# Side-chain substitutions in a minibinder against a HigA antidote protein

The target is an addiction module antidote protein of the HigA family, from Burkholderiales, and the binder is an 88-residue miniprotein.

Target sequence: MFKNGMRPIHPGEILVEDYIKPMGVSVRAVSLALHVPYSRLSEITKGERGVSADTALRLERYFGSEAQGWLNLQSAYDLRIAEMSAGKAIAKAIKPLASTT

Starting binder sequence: SFYESAEKLIKRLLEILEEFLALPEGVKLSEDEMARLESAVNTLRQLLERWREKLEEDGYPGEPVEKYRELKRTFESLAERVKERFGV

Predicted complex (target, then binder):
């Protein structure tokens, strides 16, 4: 797996590819196991909704994946999206504090 | 069953560690890749602990014990290499 960092990877893609698919379960079955609405989980798997702390805790309980790990994935995604959309404008508008001496 | 489901997930996560280790030496990981790798290592550790707890609960049945030892040995080998190479 070479880095193909041309696109950010939403935590929902990780959930599907590394957890749901290997287990052979449906998104609906997982939503029932997590005790969350189907729409919440479905939107996460489609990349339309982020993983909240509440969802991360439920994922940890069910899959064993640490809640902090899910939040780290979400933060990395959010940062990449922000960099792609506003990074250039931010760098032009804001000078680093006292970086020259 | 727990053992069957856990085995499938553990094997997938071990494949992820192997995929990272197959990268050319000197490759730097992006934040996304580091987060995915760290999550995989930590989840593997947790799933193996849950397996061990389940073994205790079930009275150490032979086949699940043998599978545990195999998966744990593979994890420890790959995790050591991942930590050495990527710091995770």

The site is largely helical. The binder's first helix lies against the target's D18, Y19 and P22. Its second helix also meets D18 and Y19, and extends across the target's stretch from E60 to L73, where a short loop, G64 to E66, joins two helices. All structures and binding effects described here come from calculation and have yet to be confirmed by experiment. Each step makes one substitution in the working design, the best binder so far, and is judged against it.

1. A35I, in the binder's second helix, brings a large predicted gain. The alanine rests against the target's L73, while isoleucine reaches both L73 and N72. Its larger, branched hydrocarbon side chain probably covers this face of the target helix more fully than a methyl group can. I35 enters the working design.

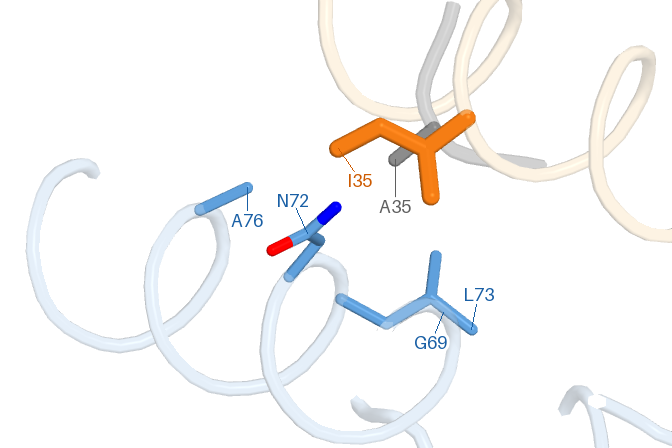
A35I, with the old side chain in gray, the new one in orange, and target residues G69, N72, L73 and A76 in blue. Dashes in these pictures mark polar contacts in a single prediction; the description keeps to bonds found in a majority of the models.

2. R50N, farther along the second helix, is strongly disfavored by the calculation. Arginine hydrogen-bonds to the target backbone at E60, R61 and Y62, near the end of a helix, where carbonyl oxygens are often exposed. Asparagine appears too short to reach them and makes no lasting contact. The binder's K8 also loses its contact with the target's M23. R50 stays.

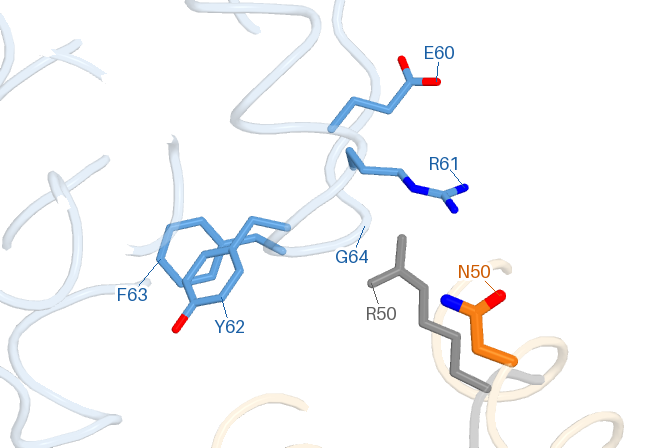
R50N beside target residues E60 through G64.

3. V27G, in a binder loop, leaves the prediction essentially unchanged. Neither valine nor glycine holds any contact with the target, so removing the side chain presumably takes nothing from the interface. The working design keeps V27.

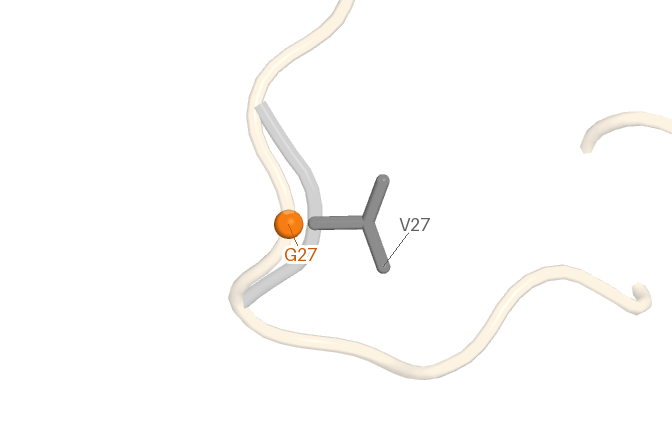
V27G, with no target residue near enough to be drawn.

4. D32A, in the second helix, gives a predicted gain. In the working design, aspartate only grazes the target's I9 and L73, and alanine grazes L73 alone. No new contact explains the result, though removing a charge beside hydrophobic residues may lower the cost of shedding water. A32 is carried forward.

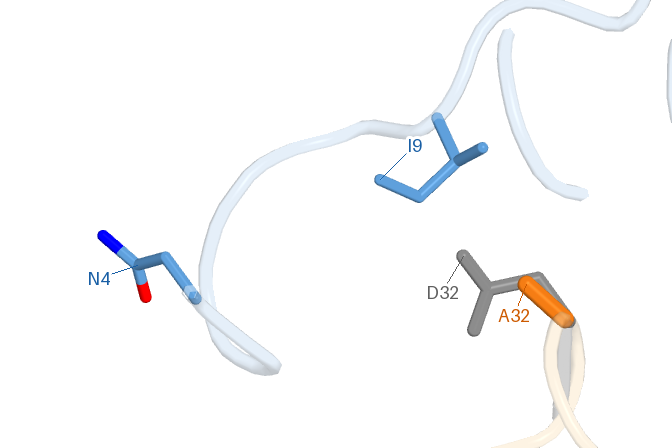
D32A near the target's N4 and I9.

5. L47N, also in the second helix, makes no appreciable difference to the prediction. Leucine lightly brushes the target's F63, whereas asparagine hydrogen-bonds to that residue's backbone. The new bond may merely repay those the amide gives up with water. L47 is retained.

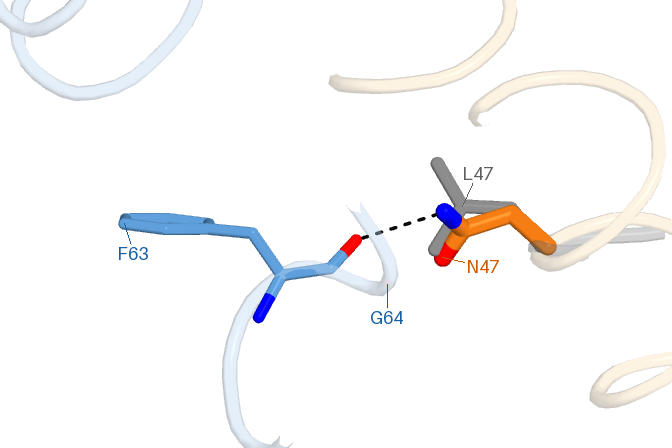
L47N with target residues F63 and G64.

6. I35A, which reverses the first step with A32 now in place, causes a large predicted loss. This time alanine touches both N72 and L73 of the target, just as isoleucine does, so the identity of the partners cannot explain the difference. The likelier advantage of isoleucine is how much surface it buries against them. I35 remains.

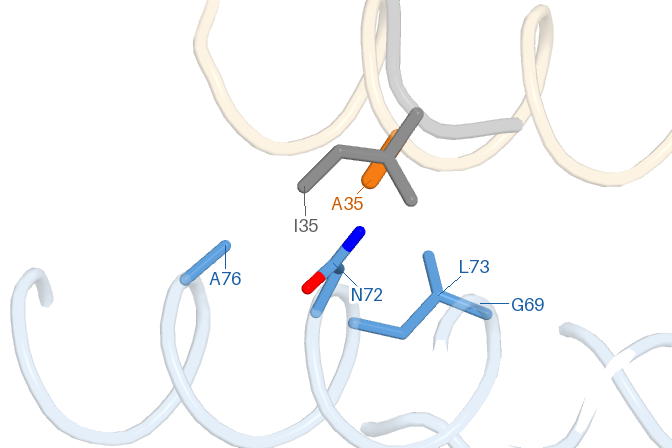
I35A facing the target's G69, N72, L73 and A76.

7. The calculation strongly disfavors L13P, in the first helix. Leucine's light contact with target D18 and Y19 disappears, and other binder residues shift: L9 moves from target Y19 to F63, T43 trades its hydrogen bond to Y19 for one to the E66 backbone, and Q46 leaves G64 to bond with E60. Proline lacks the backbone amide hydrogen that a helix relies on, so a distorted helix is a plausible cause. L13 is kept.

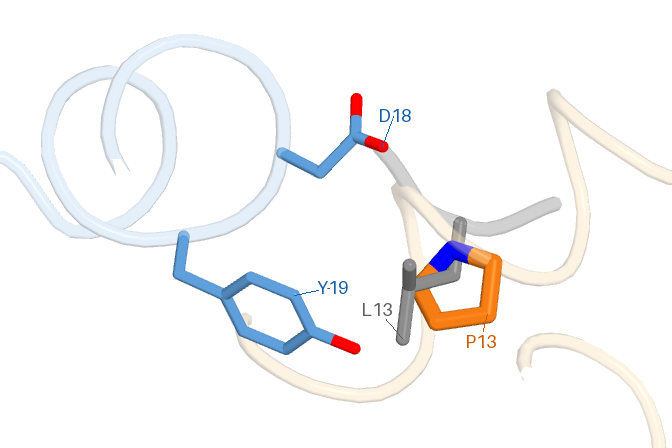
L13P next to target residues D18 and Y19.

8. R36W, in the second helix, produces a large predicted loss. Arginine lies against the target's F2 and I14 and forms a salt bridge with D18, using both its hydrocarbon stem and its charged tip. With tryptophan, the binder cannot be placed reliably on the target, so its contacts are unknown. Lost charge and added bulk could both contribute, and R36 stays.

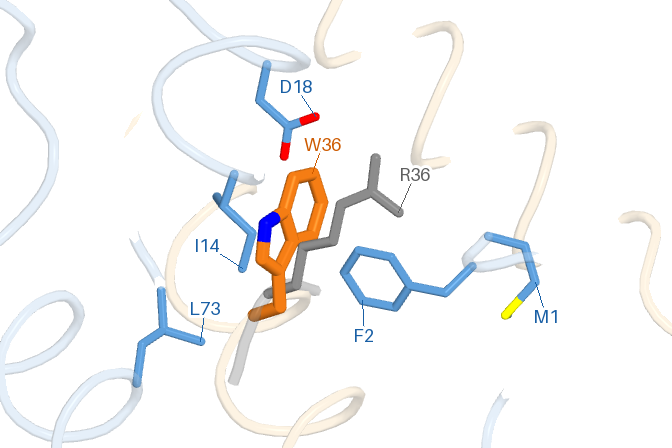
R36W laid onto the earlier design's pose, with target residues M1, F2, I14, D18 and L73.

9. R36N is also strongly disfavored by the calculation. Again the binding arrangement is too uncertain to interpret. Since a small polar residue fares poorly too, bulk alone is an unlikely explanation for the pair of results. Both replacements lack arginine's flexible reach and its positive charge for the target's D18. The working design is unchanged.

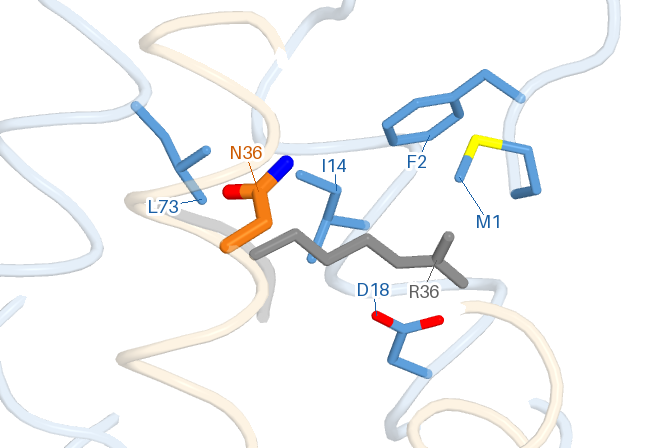
R36N superimposed on the earlier design's pose, among the target's M1, F2, I14, D18 and L73.

10. I16R, in the first helix, leads to a large predicted loss. Isoleucine sits against the target's D18. Arginine forms a salt bridge with it, and the binder's F20 and L23 gain contact with target F2. These apparent improvements do not account for the outcome. One possibility is crowding of positive charge, since binder R12 and R36 already pair with D18. I16 is retained.

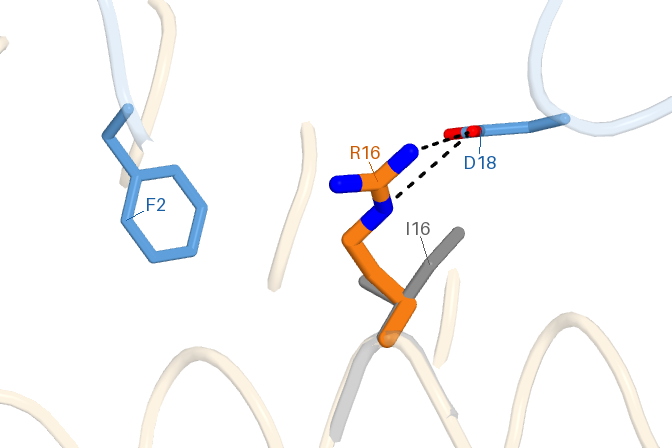
I16R alongside the target's F2 and D18.

11. With K8E, earlier in the first helix, there is a large predicted loss. Lysine skims the target's P22 and M23, and glutamate skims only P22, a change that seems too small to explain the result. Charge reversal may matter more, as this target helix carries the acidic E17 and D18. K8 stays.

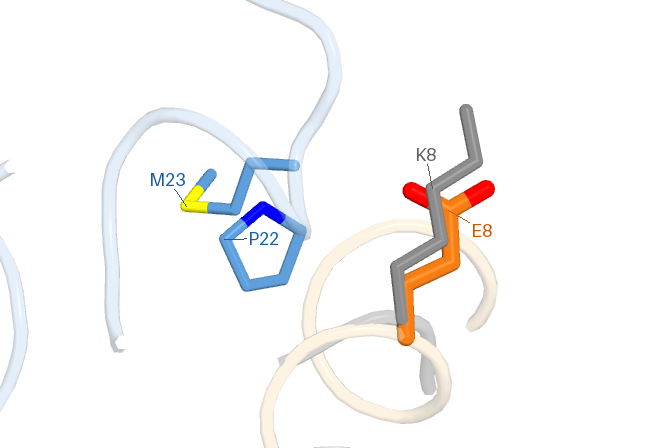
K8E near target residues P22 and M23.

12. S39L, in the middle of the second helix, is favored by the calculation. Serine makes only glancing contact with the target's Y19 and S65, while leucine settles against S65, G69 and W70. Glycine has no side chain, so G69 probably leaves a hollow that leucine can fill. Elsewhere, binder L13 now rests against target Y19, and binder F20 and L23 against F2. L39 joins the working design.

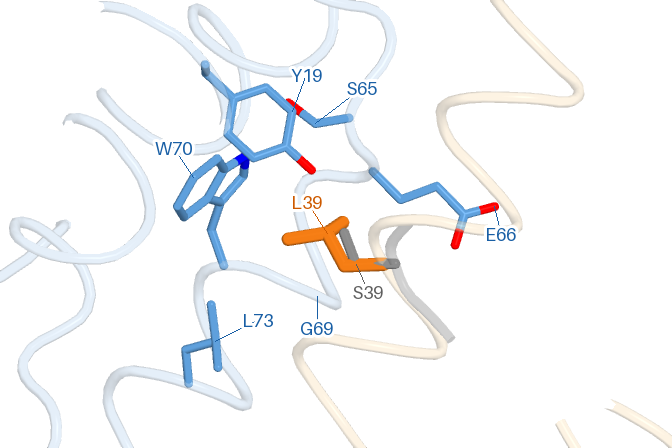
S39L among the target's Y19, S65, E66, G69, W70 and L73.

13. T43S, one helical turn farther on, results in a predicted loss. Serine preserves threonine's hydrogen bond to the target's Y19 and its packing against Y19 and S65, but the binder's F20 and L23 lose contact with target F2. The local contacts offer no explanation, although threonine's methyl group may fill space or steady the hydroxyl. T43 remains.

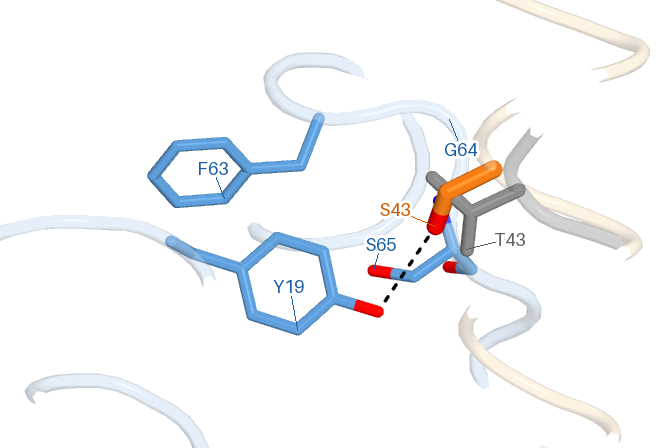
T43S with target residues Y19, F63, G64 and S65.

14. E33F, early in the second helix, is about neutral in the calculation. Glutamate lies against the target's F2. Phenylalanine keeps that contact and adds G5 and I9, while the binder's E19 picks up target M1. These partners lie in loop regions near the target's N terminus, where extra packing may be worth little. The working design keeps E33.

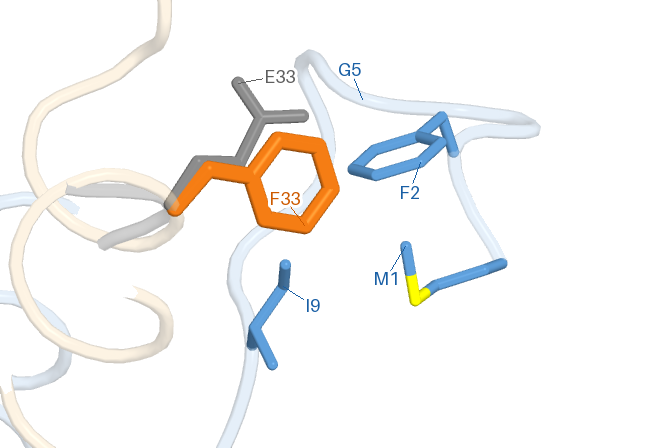
E33F beside the target's M1, F2, G5 and I9.

15. T43Y, in the second helix, incurs a large predicted loss. Tyrosine lies against the target's Y19 and F63 but gives up threonine's hydrogen bond to Y19. Binder L9 and L13 lose their packing against Y19, R12 loses its salt bridge to target D18, and binder E38 comes close to the like-charged target E66. The ring seems too large to fit without displacing the surrounding interface. T43 is kept.

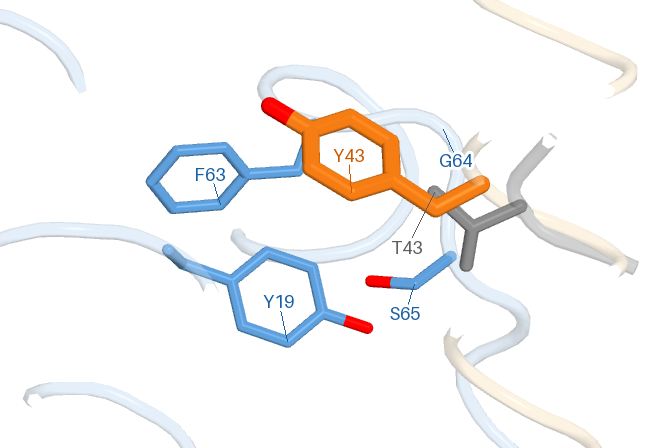
T43Y facing target residues Y19, F63, G64 and S65.

16. R50K, in the second helix, is disfavored by the calculation. Lysine hydrogen-bonds to the target backbone at R61 but lacks arginine's bonds to E60 and Y62. The loss is milder than with asparagine, which suggests that length and charge help, while arginine's broad guanidinium group is needed to span the helix end. R50 stays.

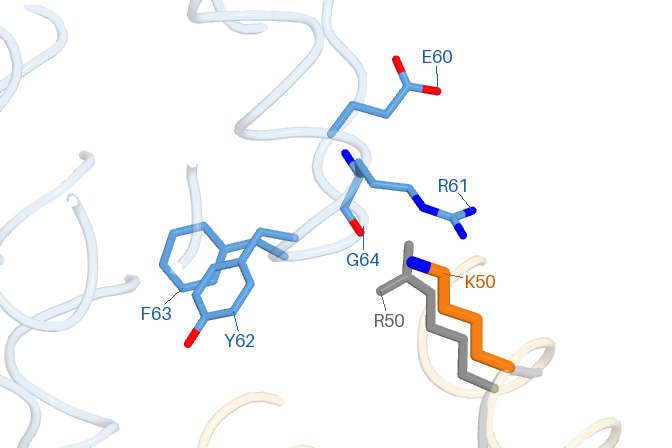
R50K next to the target's E60 through G64.

The best design carries D32A, A35I and S39L. It shows a large predicted gain over the starting binder, and its interface is modelled with confidence.

Final binder sequence: SFYESAEKLIKRLLEILEEFLALPEGVKLSEAEMIRLELAVNTLRQLLERWREKLEEDGYPGEPVEKYRELKRTFESLAERVKERFGV

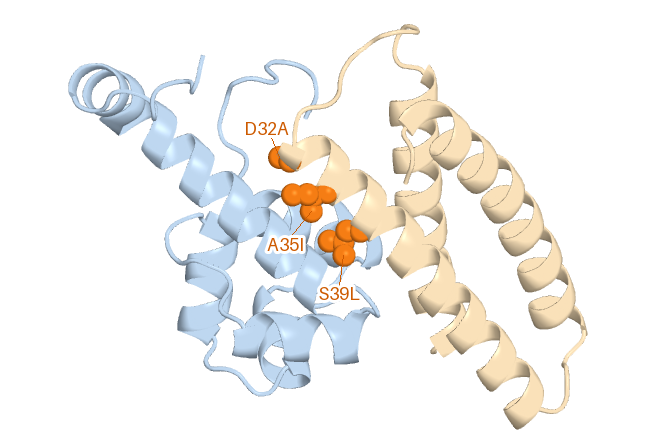
The whole final complex, with the target in pale blue, the binder in pale orange, and the side chains from D32A, A35I and S39L as orange spheres.

Against this target, the predictions favor medium-sized hydrophobic side chains facing the helix from G69 to L73: isoleucine at binder position 35 for N72 and L73, and leucine at 39 for G69 and W70. At nearby position 32, small, neutral alanine is preferred to aspartate.

They also favor particular polar partners. Binder R36 pairs with target D18 while covering I14, binder R50 bonds to the target backbone from E60 to Y62, and binder T43 offers a compact hydrogen-bonding side chain to target Y19. On the binder's first helix, K8, L13 and I16 are each preferred to the one alternative tried. L9 and R12 contact the same part of the target but are untested.

The changes to avoid, by these predictions, are replacing R36 or R50, trimming T43 to serine or enlarging it to tyrosine, and placing proline at 13, a negative charge at 8 or another arginine at 16. Added contacts alone are a poor guide, since those made at binder positions 33 and 47 bring no predicted gain.